# Substitutions in a minibinder against RprY

The starting design is a 74-residue minibinder that rests its first and third helices against RprY, a transcriptional regulatory protein from Bacteroidota.

Target sequence: MNEKTKIFFCEDDDNLGLLLKEYLDTKGFETHLFRDGEEGLHNFEKTEYDLCILDVMMPRKDGFTLARDIRAINTMVPIIFLTAKTEKGDVLHGFEVGADDYVTKPFSLDELLARIEAILRRVKGVESKIMPYYQLGKFFFDIQKQTLTIGEKVIKLTTKESQLLSLLCSFANETLERNYALKTIWENDNYFNARSMDVYITKLRKILKEDPSLEIKNVHGKGYRLNTTLGDGVPEDLVTKI

Starting binder: QVDFSKIVSPDMSADQLERMLSQVFFIVQGGGGIPESDLSPEQRKALKDLDEDEVIKLAKLVLELIREKRRRNQ

Predicted complex (target, then binder):
């Protein structure tokens, strides 16, 4: 099942908010409109979004404050501000909270859509392209040759094993969502491919046991995580791009 | 007292309706003047004469027309 790109949209103006939500939905997005920042934040904690569009001027919690609260939860989600302000100080405030773009009112729908698509291309491009090598604890992982080396031992991986391990490395110590991995590696998330991924996870776990600092954990109901947690519970990042 | 038939017609393509929606949406935001576009002088005059409530009604109508045009392959 292809999931629509999910947009978090906060705007207190009923007409602008509804019209923009409906327009974006006709473009294939799943747009969730919230009319104030506190309601929006509450729902942001419960749902994973691919992009945020925040009006700056909102009652109770303004867009800059909302962006700071979102960044406390998700440091990576792209944020676009909608603002009537064109003064230099307001632009600098947005960059201080980590905004990806600003759109000044009044704006055209084509302009906003182009900015959304450009941001989404950059985010998807980064996530889909992995460096050719990883140092993975004691293992040296050569993605191009599809080999894991530990000491003088060289282990050849199948293409699917290599692709899955590469993706796990790129999400080290973070949850690799099951459906994302299936779509990225198998180009769909059907039942048969989901069963195949579990087999490859089992094989990778067996190989990685030679370094006890590495562990592939199940994240119940979500997917898998390559962990580098050491004995006292303090995590360390043992995965390094070379 | 606004006649939307001078602004939109059933002959307009989905692409033409989307460009119209962009112009109307610009006005909903309180934009001064209509940007340079392929609008006719009659369309520009009719749009300029709309009050706030009428502009919003037009935007909703144009959105519905876009949805109908795109639904015809279903």

On binder helix 1, Leu21, Phe25, Phe26, Val28 and Gln29 cover a largely hydrophobic patch formed by target Leu16, Leu19, Leu20, Tyr23, Pro106, Phe107 and Leu109. On helix 3, Ile56, Ala59 and Leu63 lie along target Asn15, Leu19, Glu22 and Tyr23. Salt bridges join binder Glu18 to target Lys27 and binder Arg67 to target Glu22.

All structures, and all verdicts on whether binding improves, weakens or holds, come from computation rather than measurement. Each variant is compared with its parent, the best design so far, and substitutions are always in the binder.

## Glu18Asp/Phe25Met

Predicted affinity rises with Glu18Asp/Phe25Met, which becomes the parent. Aspartate keeps the salt bridge to target Lys27. Methionine retains target Leu19, Leu20 and Leu109 but gives up Leu16 and Phe107, while binder Ser22 gains packing against target Leu109. A flexible chain may fit better than the ring, though neither substitution is tested alone here.

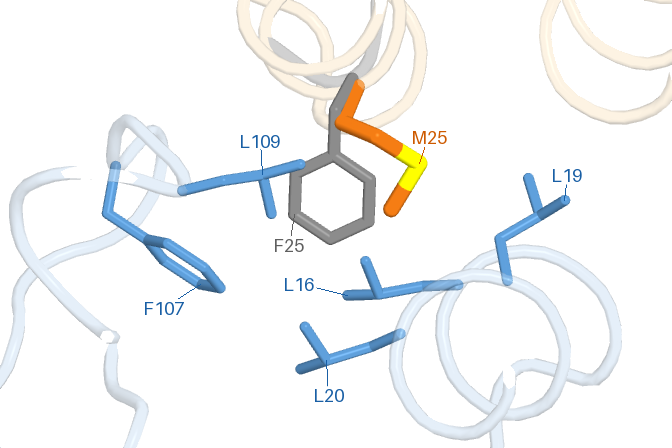
Phe25Met among target Leu16, Leu19, Leu20, Phe107 and Leu109, with the old side chain gray, the new orange and target residues blue. Throughout, dashed lines are the polar contacts of just the one model drawn; only those that persist from model to model count as bonds in the text.

## Leu21Glu/Leu63Val

Leu21Glu/Leu63Val scores far below the parent and cannot be placed reliably on the target. Glutamate probably brings an unwelcome charge to target Tyr23 and Leu109, while valine may be too short to span target Leu19, Glu22 and Tyr23.

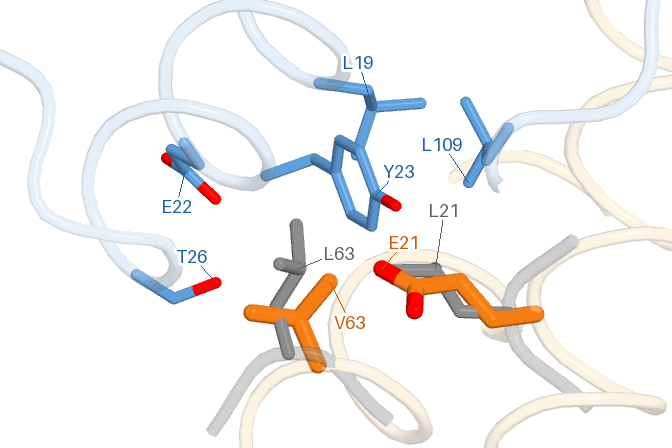
Leu63Val and Leu21Glu beside target Leu19, Glu22, Tyr23 and Leu109.

## Leu21Gly/Phe26Leu/Val28Pro/Gln29Ala

Leu21Gly/Phe26Leu/Val28Pro/Gln29Ala is expected to be a much weaker binder. No dependable complex emerges. The substitutions trim packing side chains and remove the amide that hydrogen-bonds to the backbone of target Phe107. Glycine and proline may also destabilize helix 1.

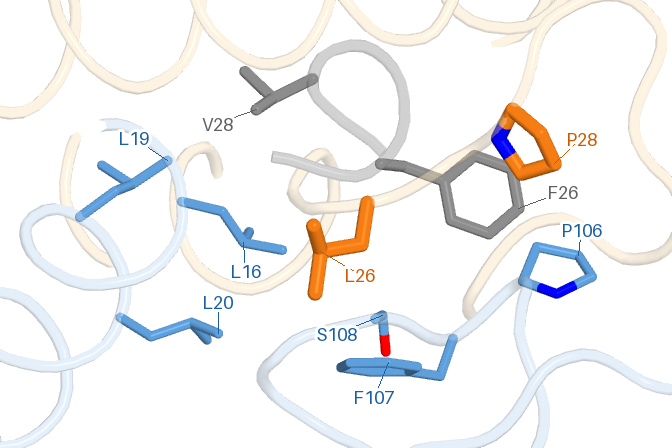
Phe26Leu and Val28Pro with target Leu19, Pro106 and Phe107.

## Leu63Glu/Arg67Glu

With Leu63Glu/Arg67Glu, predicted affinity falls steeply. The leucine's packing and the arginine's salt bridge disappear, and binder Glu63 sits near target Glu22, suggesting charge repulsion. Binder Ile66 and Arg70 also stop packing against target Thr26.

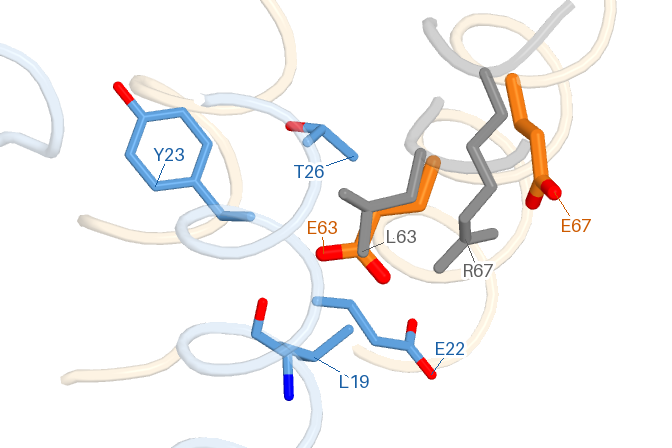
Leu63Glu and Arg67Glu near target Leu19, Glu22, Tyr23 and Thr26.

## Ala59Ile/Lys60Phe/Leu63Arg/Arg70Ile

Ala59Ile/Lys60Phe/Leu63Arg/Arg70Ile scores far below the parent, leaving its position uncertain. Binder Ile59 may crowd target Leu19, and binder Arg63 puts charge into a largely hydrophobic contact. Isoleucine at 70 cannot replace arginine's hydrogen bond to the backbone of target Thr26.

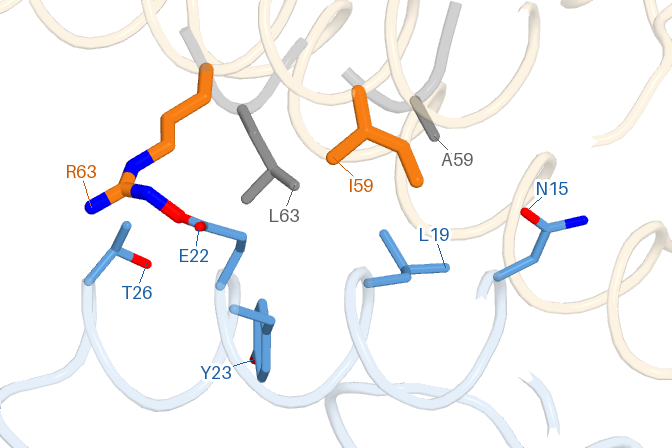
Leu63Arg and Ala59Ile with target Asn15, Leu19, Glu22 and Tyr23.

## Gly31Val/Ile56Tyr/Ala59Asp/Arg70His

Predicted affinity drops sharply for Gly31Val/Ile56Tyr/Ala59Asp/Arg70His. Without a trustworthy structure the cause stays open, but one suspect is aspartate, a charged group where alanine rests against target Leu19.

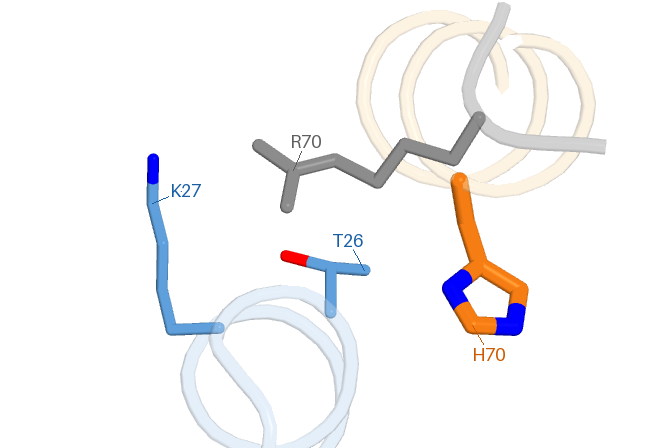
Arg70His near target Thr26 and Lys27, with the variant overlaid on the parent's pose.

## Leu21Ile/Phe26Met/Val28Ile/Arg70Gly

Leu21Ile/Phe26Met/Val28Ile/Arg70Gly scores about level with the parent and is not kept. Binder Ile21 still meets target Tyr23 and Leu109, and binder Met26 holds target Pro106 and Phe107 while adding Ser108. This preserved packing may explain why the design tolerates Ile28 only grazing target Leu19 and Gly70 leaving target Thr26.

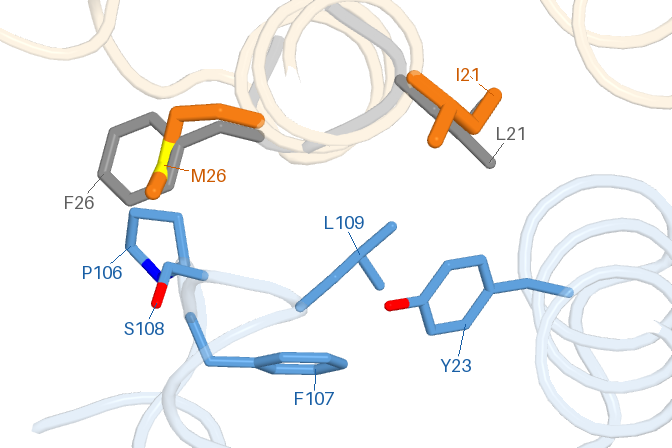
Phe26Met and Leu21Ile beside target Tyr23, Pro106, Phe107, Ser108 and Leu109.

## Ser22Ala/Ile34Gln/Lys60Ile/Leu63Met

Ser22Ala/Ile34Gln/Lys60Ile/Leu63Met brings a large fall in predicted affinity. Alanine loses serine's packing and hydrogen bond to the backbone of target Leu109, and methionine lacks leucine's contact with target Tyr23. These losses seem likelier causes than binder positions 34 and 60, which hardly reach the target.

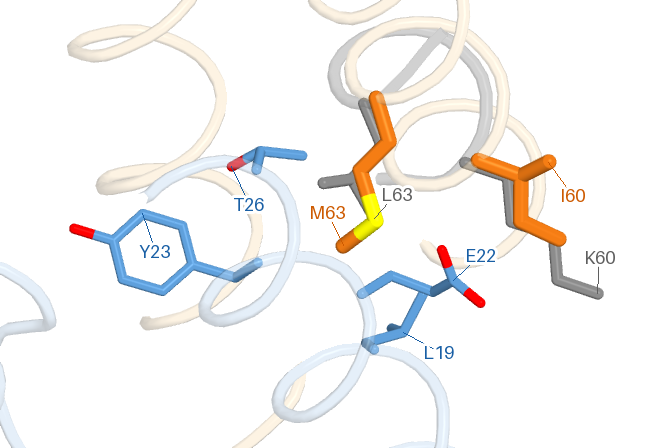
Leu63Met and Lys60Ile with target Leu19, Glu22 and Tyr23.

## Asp18Pro/Leu21Arg/Met25Glu/Ile66Val

Asp18Pro/Leu21Arg/Met25Glu/Ile66Val is expected to bind far more weakly, and it finds no convincing placement. Proline cannot form the salt bridge to target Lys27, and charges at binder positions 21 and 25 probably suit the nonpolar surface around target Leu109 poorly.

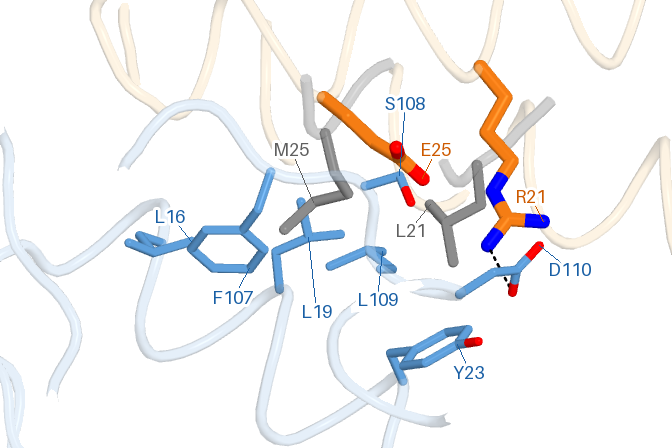
Met25Glu and Leu21Arg near target Leu19, Tyr23 and Leu109.

## Asp18Ala/Ile56Val

Asp18Ala/Ile56Val scores below the parent. Valine maintains contact with target Asn15, whereas alanine forfeits the salt bridge to target Lys27, plausibly the costlier change. Binder Ser22 and Ile66 also let go of target Leu109 and Thr26, respectively.

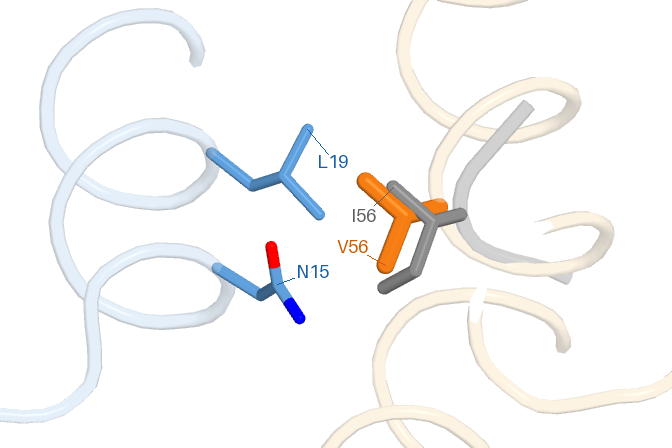
Ile56Val beside target Asn15 and Leu19.

## Asp18Glu/Ser22Asn

Predicted affinity holds roughly steady with Asp18Glu/Ser22Asn, so the parent stays. Glutamate still pairs with target Lys27. Asparagine keeps serine's interactions with target Leu109 and adds packing against target Ser108 and a hydrogen bond to target Asp110. Binder Ile66 loses target Thr26, perhaps offsetting those gains.

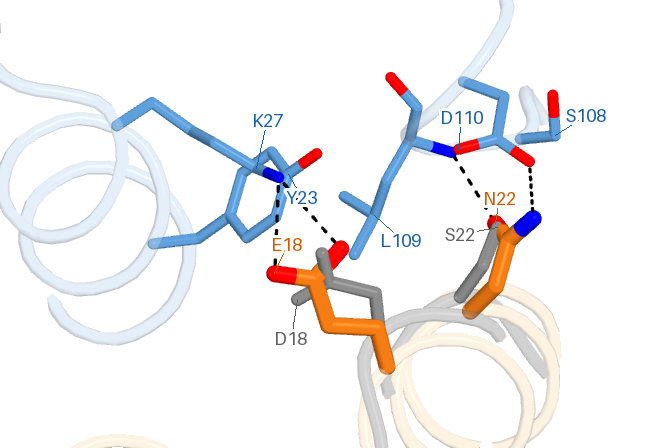
Ser22Asn and Asp18Glu with target Lys27, Ser108, Leu109 and Asp110.

## Ser22Asn/Lys60Gln/Leu65Tyr/Arg70Lys

Ser22Asn/Lys60Gln/Leu65Tyr/Arg70Lys scores above the parent and replaces it. Asparagine again reaches target Ser108, Leu109 and Asp110, while lysine preserves arginine's interactions with target Thr26. Binder Gln60 merely brushes target Leu19, and binder Tyr65 makes no lasting contact. Asparagine's added interactions may help, but they brought no net gain in the previous variant, so the credit belongs to the combination.

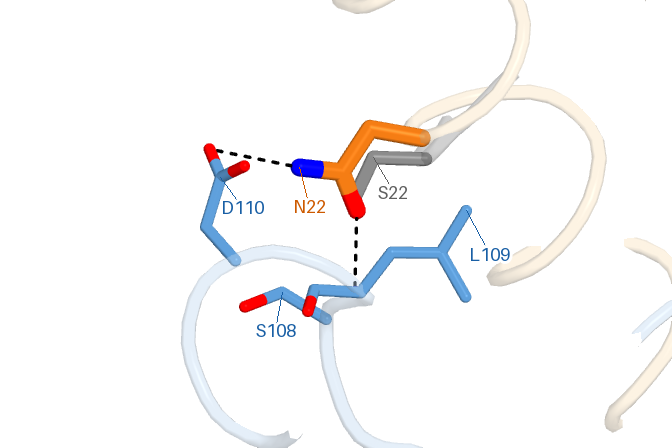
Ser22Asn beside target Ser108, Leu109 and Asp110.

## Leu21Glu/Asn22Asp/Ala59Ser/Leu63Phe

For Leu21Glu/Asn22Asp/Ala59Ser/Leu63Phe, predicted affinity falls far below that of the new parent. The binding geometry is unresolved, but glutamate again replaces a hydrophobic contact, and aspartate may repel target Asp110.

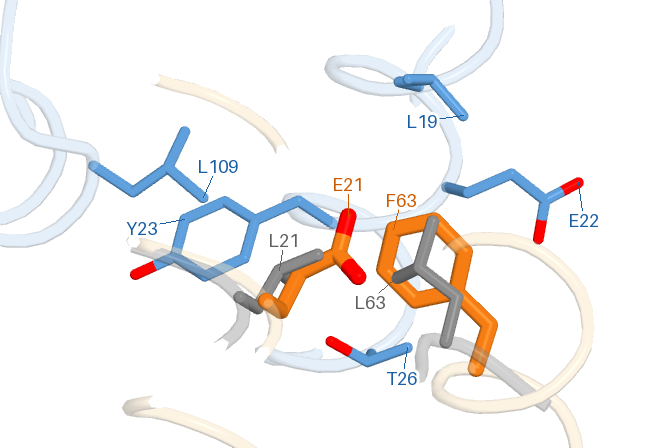
Leu63Phe and Leu21Glu near target Leu19, Glu22, Tyr23 and Leu109.

## Leu21Phe/Leu63Lys

Leu21Phe/Leu63Lys is expected to be a far weaker binder. Phenylalanine keeps leucine's partners, while lysine gains a salt bridge to target Glu22 but loses target Tyr23. Binder Arg67 loses its own bridge, and binder Ile66 and Lys70 no longer pack against target Thr26. The new charge pair seems a poor trade for these helix 3 contacts.

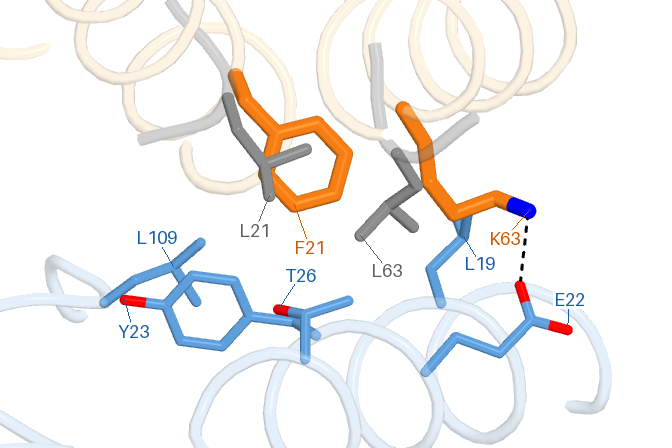
Leu63Lys and Leu21Phe with target Glu22, Tyr23, Thr26 and Leu109.

## Met20Val/Glu52Tyr

Met20Val/Glu52Tyr leaves predicted affinity essentially unchanged and is not carried forward. Neither original residue contacts the target steadily, and the tyrosine only skims target Asp13 and Asn15, consistent with peripheral roles.

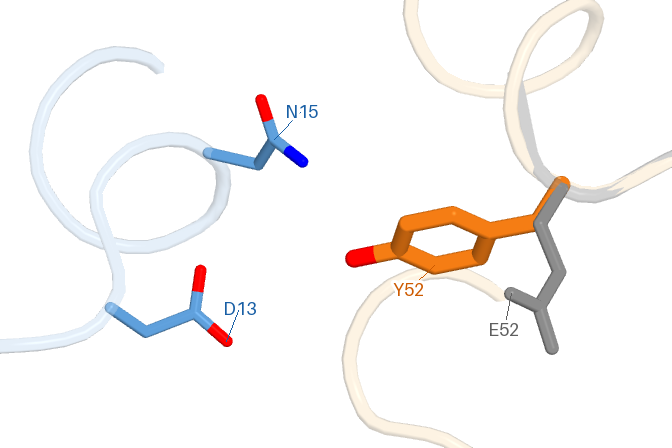
Glu52Tyr near target Asp13 and Asn15.

## Ala59Gly/Leu63Val

Predicted affinity falls with Ala59Gly/Leu63Val. Glycine scarcely reaches target Leu19, and valine retains target Glu22 but loses Leu19 and Tyr23. Binder Val28 shifts from target Leu19 to Leu16. Although binder Met25 picks up target Leu20, the thinner coverage of target Leu19 and Tyr23 probably matters more.

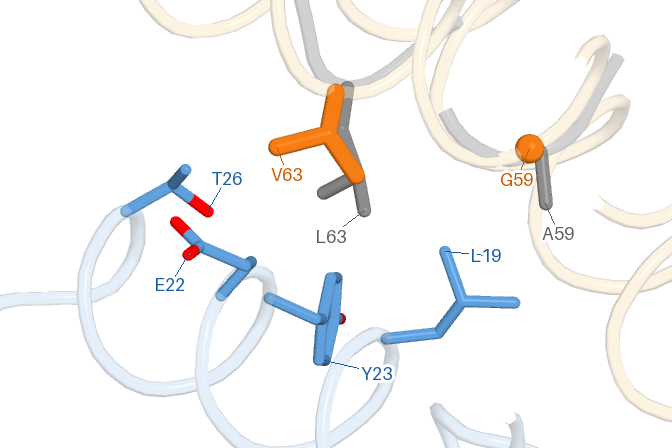
Leu63Val and Ala59Gly beside target Leu19, Glu22 and Tyr23.

## Asn22Thr/Val28Ile/Gln60Met/Arg67Glu

Asn22Thr/Val28Ile/Gln60Met/Arg67Glu scores far below the parent. Threonine keeps only target Ser108, losing the hydrogen bonds to target Leu109 and Asp110, and glutamate breaks the salt bridge to target Glu22. Val28Ile appeared earlier in a neutral variant, so these polar losses are the likelier explanation.

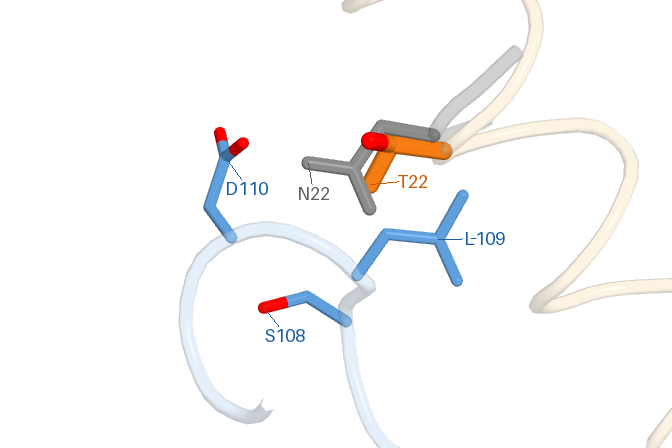
Asn22Thr with target Ser108, Leu109 and Asp110.

## Asn22Asp/Met25Leu/Phe26Ala/Gln60Lys

Asn22Asp/Met25Leu/Phe26Ala/Gln60Lys lowers predicted affinity greatly. Aspartate keeps the hydrogen bond to the backbone of target Leu109 but sets a negative charge beside target Asp110. Leucine exchanges target Leu19 for Leu16, and alanine abandons target Pro106 and Phe107. Repulsion and lost packing may both contribute.

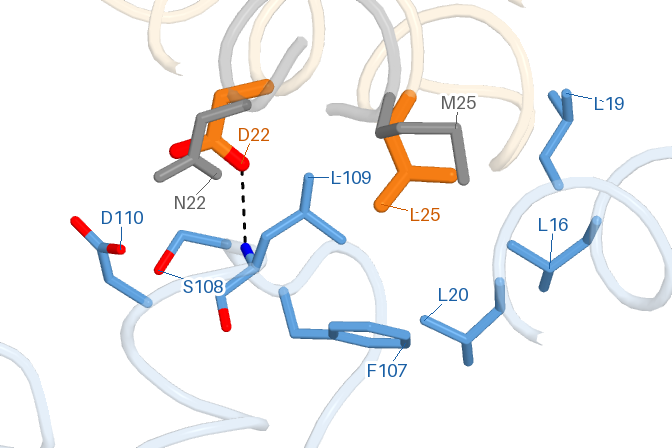
Asn22Asp and Met25Leu among target Leu16, Leu19, Leu109 and Asp110.

## What RprY wants from a binder

The best design is Glu18Asp/Ser22Asn/Phe25Met/Lys60Gln/Leu65Tyr/Arg70Lys. It scores far above the starting design, and its interface is modelled with confidence.

Final binder: QVDFSKIVSPDMSADQLDRMLNQVMFIVQGGGGIPESDLSPEQRKALKDLDEDEVIKLAQLVLEYIREKKRRNQ

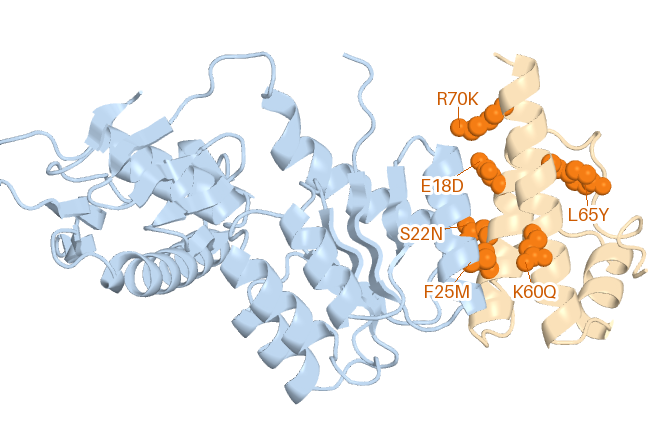
The final complex, with the target pale blue, the binder pale orange and side chains that differ from the start as orange spheres.

The predictions favor a hydrophobic center over target Leu19, Tyr23, Pro106, Phe107 and Leu109, supplied by binder Leu21, Met25, Phe26, Val28, a small Ala59 and Leu63. Binder positions 21 and 26 appear to accept isoleucine and methionine, respectively. Every variant replacing binder Leu63 scores lower, though each also carries other substitutions.

Around that center, they favor matched polar groups: an acid at binder position 18 for target Lys27, arginine at 67 for target Glu22, and a neutral hydrogen-bonding residue at 22, asparagine or serine, for the backbone of target Leu109. The best design also keeps Gln29 bonded to the backbone of target Phe107, Ile56 against target Asn15, and Ile66 and Lys70 against target Thr26.

They disfavor variants that put charge in the hydrophobic center, place acids beside target Glu22 or Asp110, add proline to helix 1, or shorten central side chains until their packing is lost.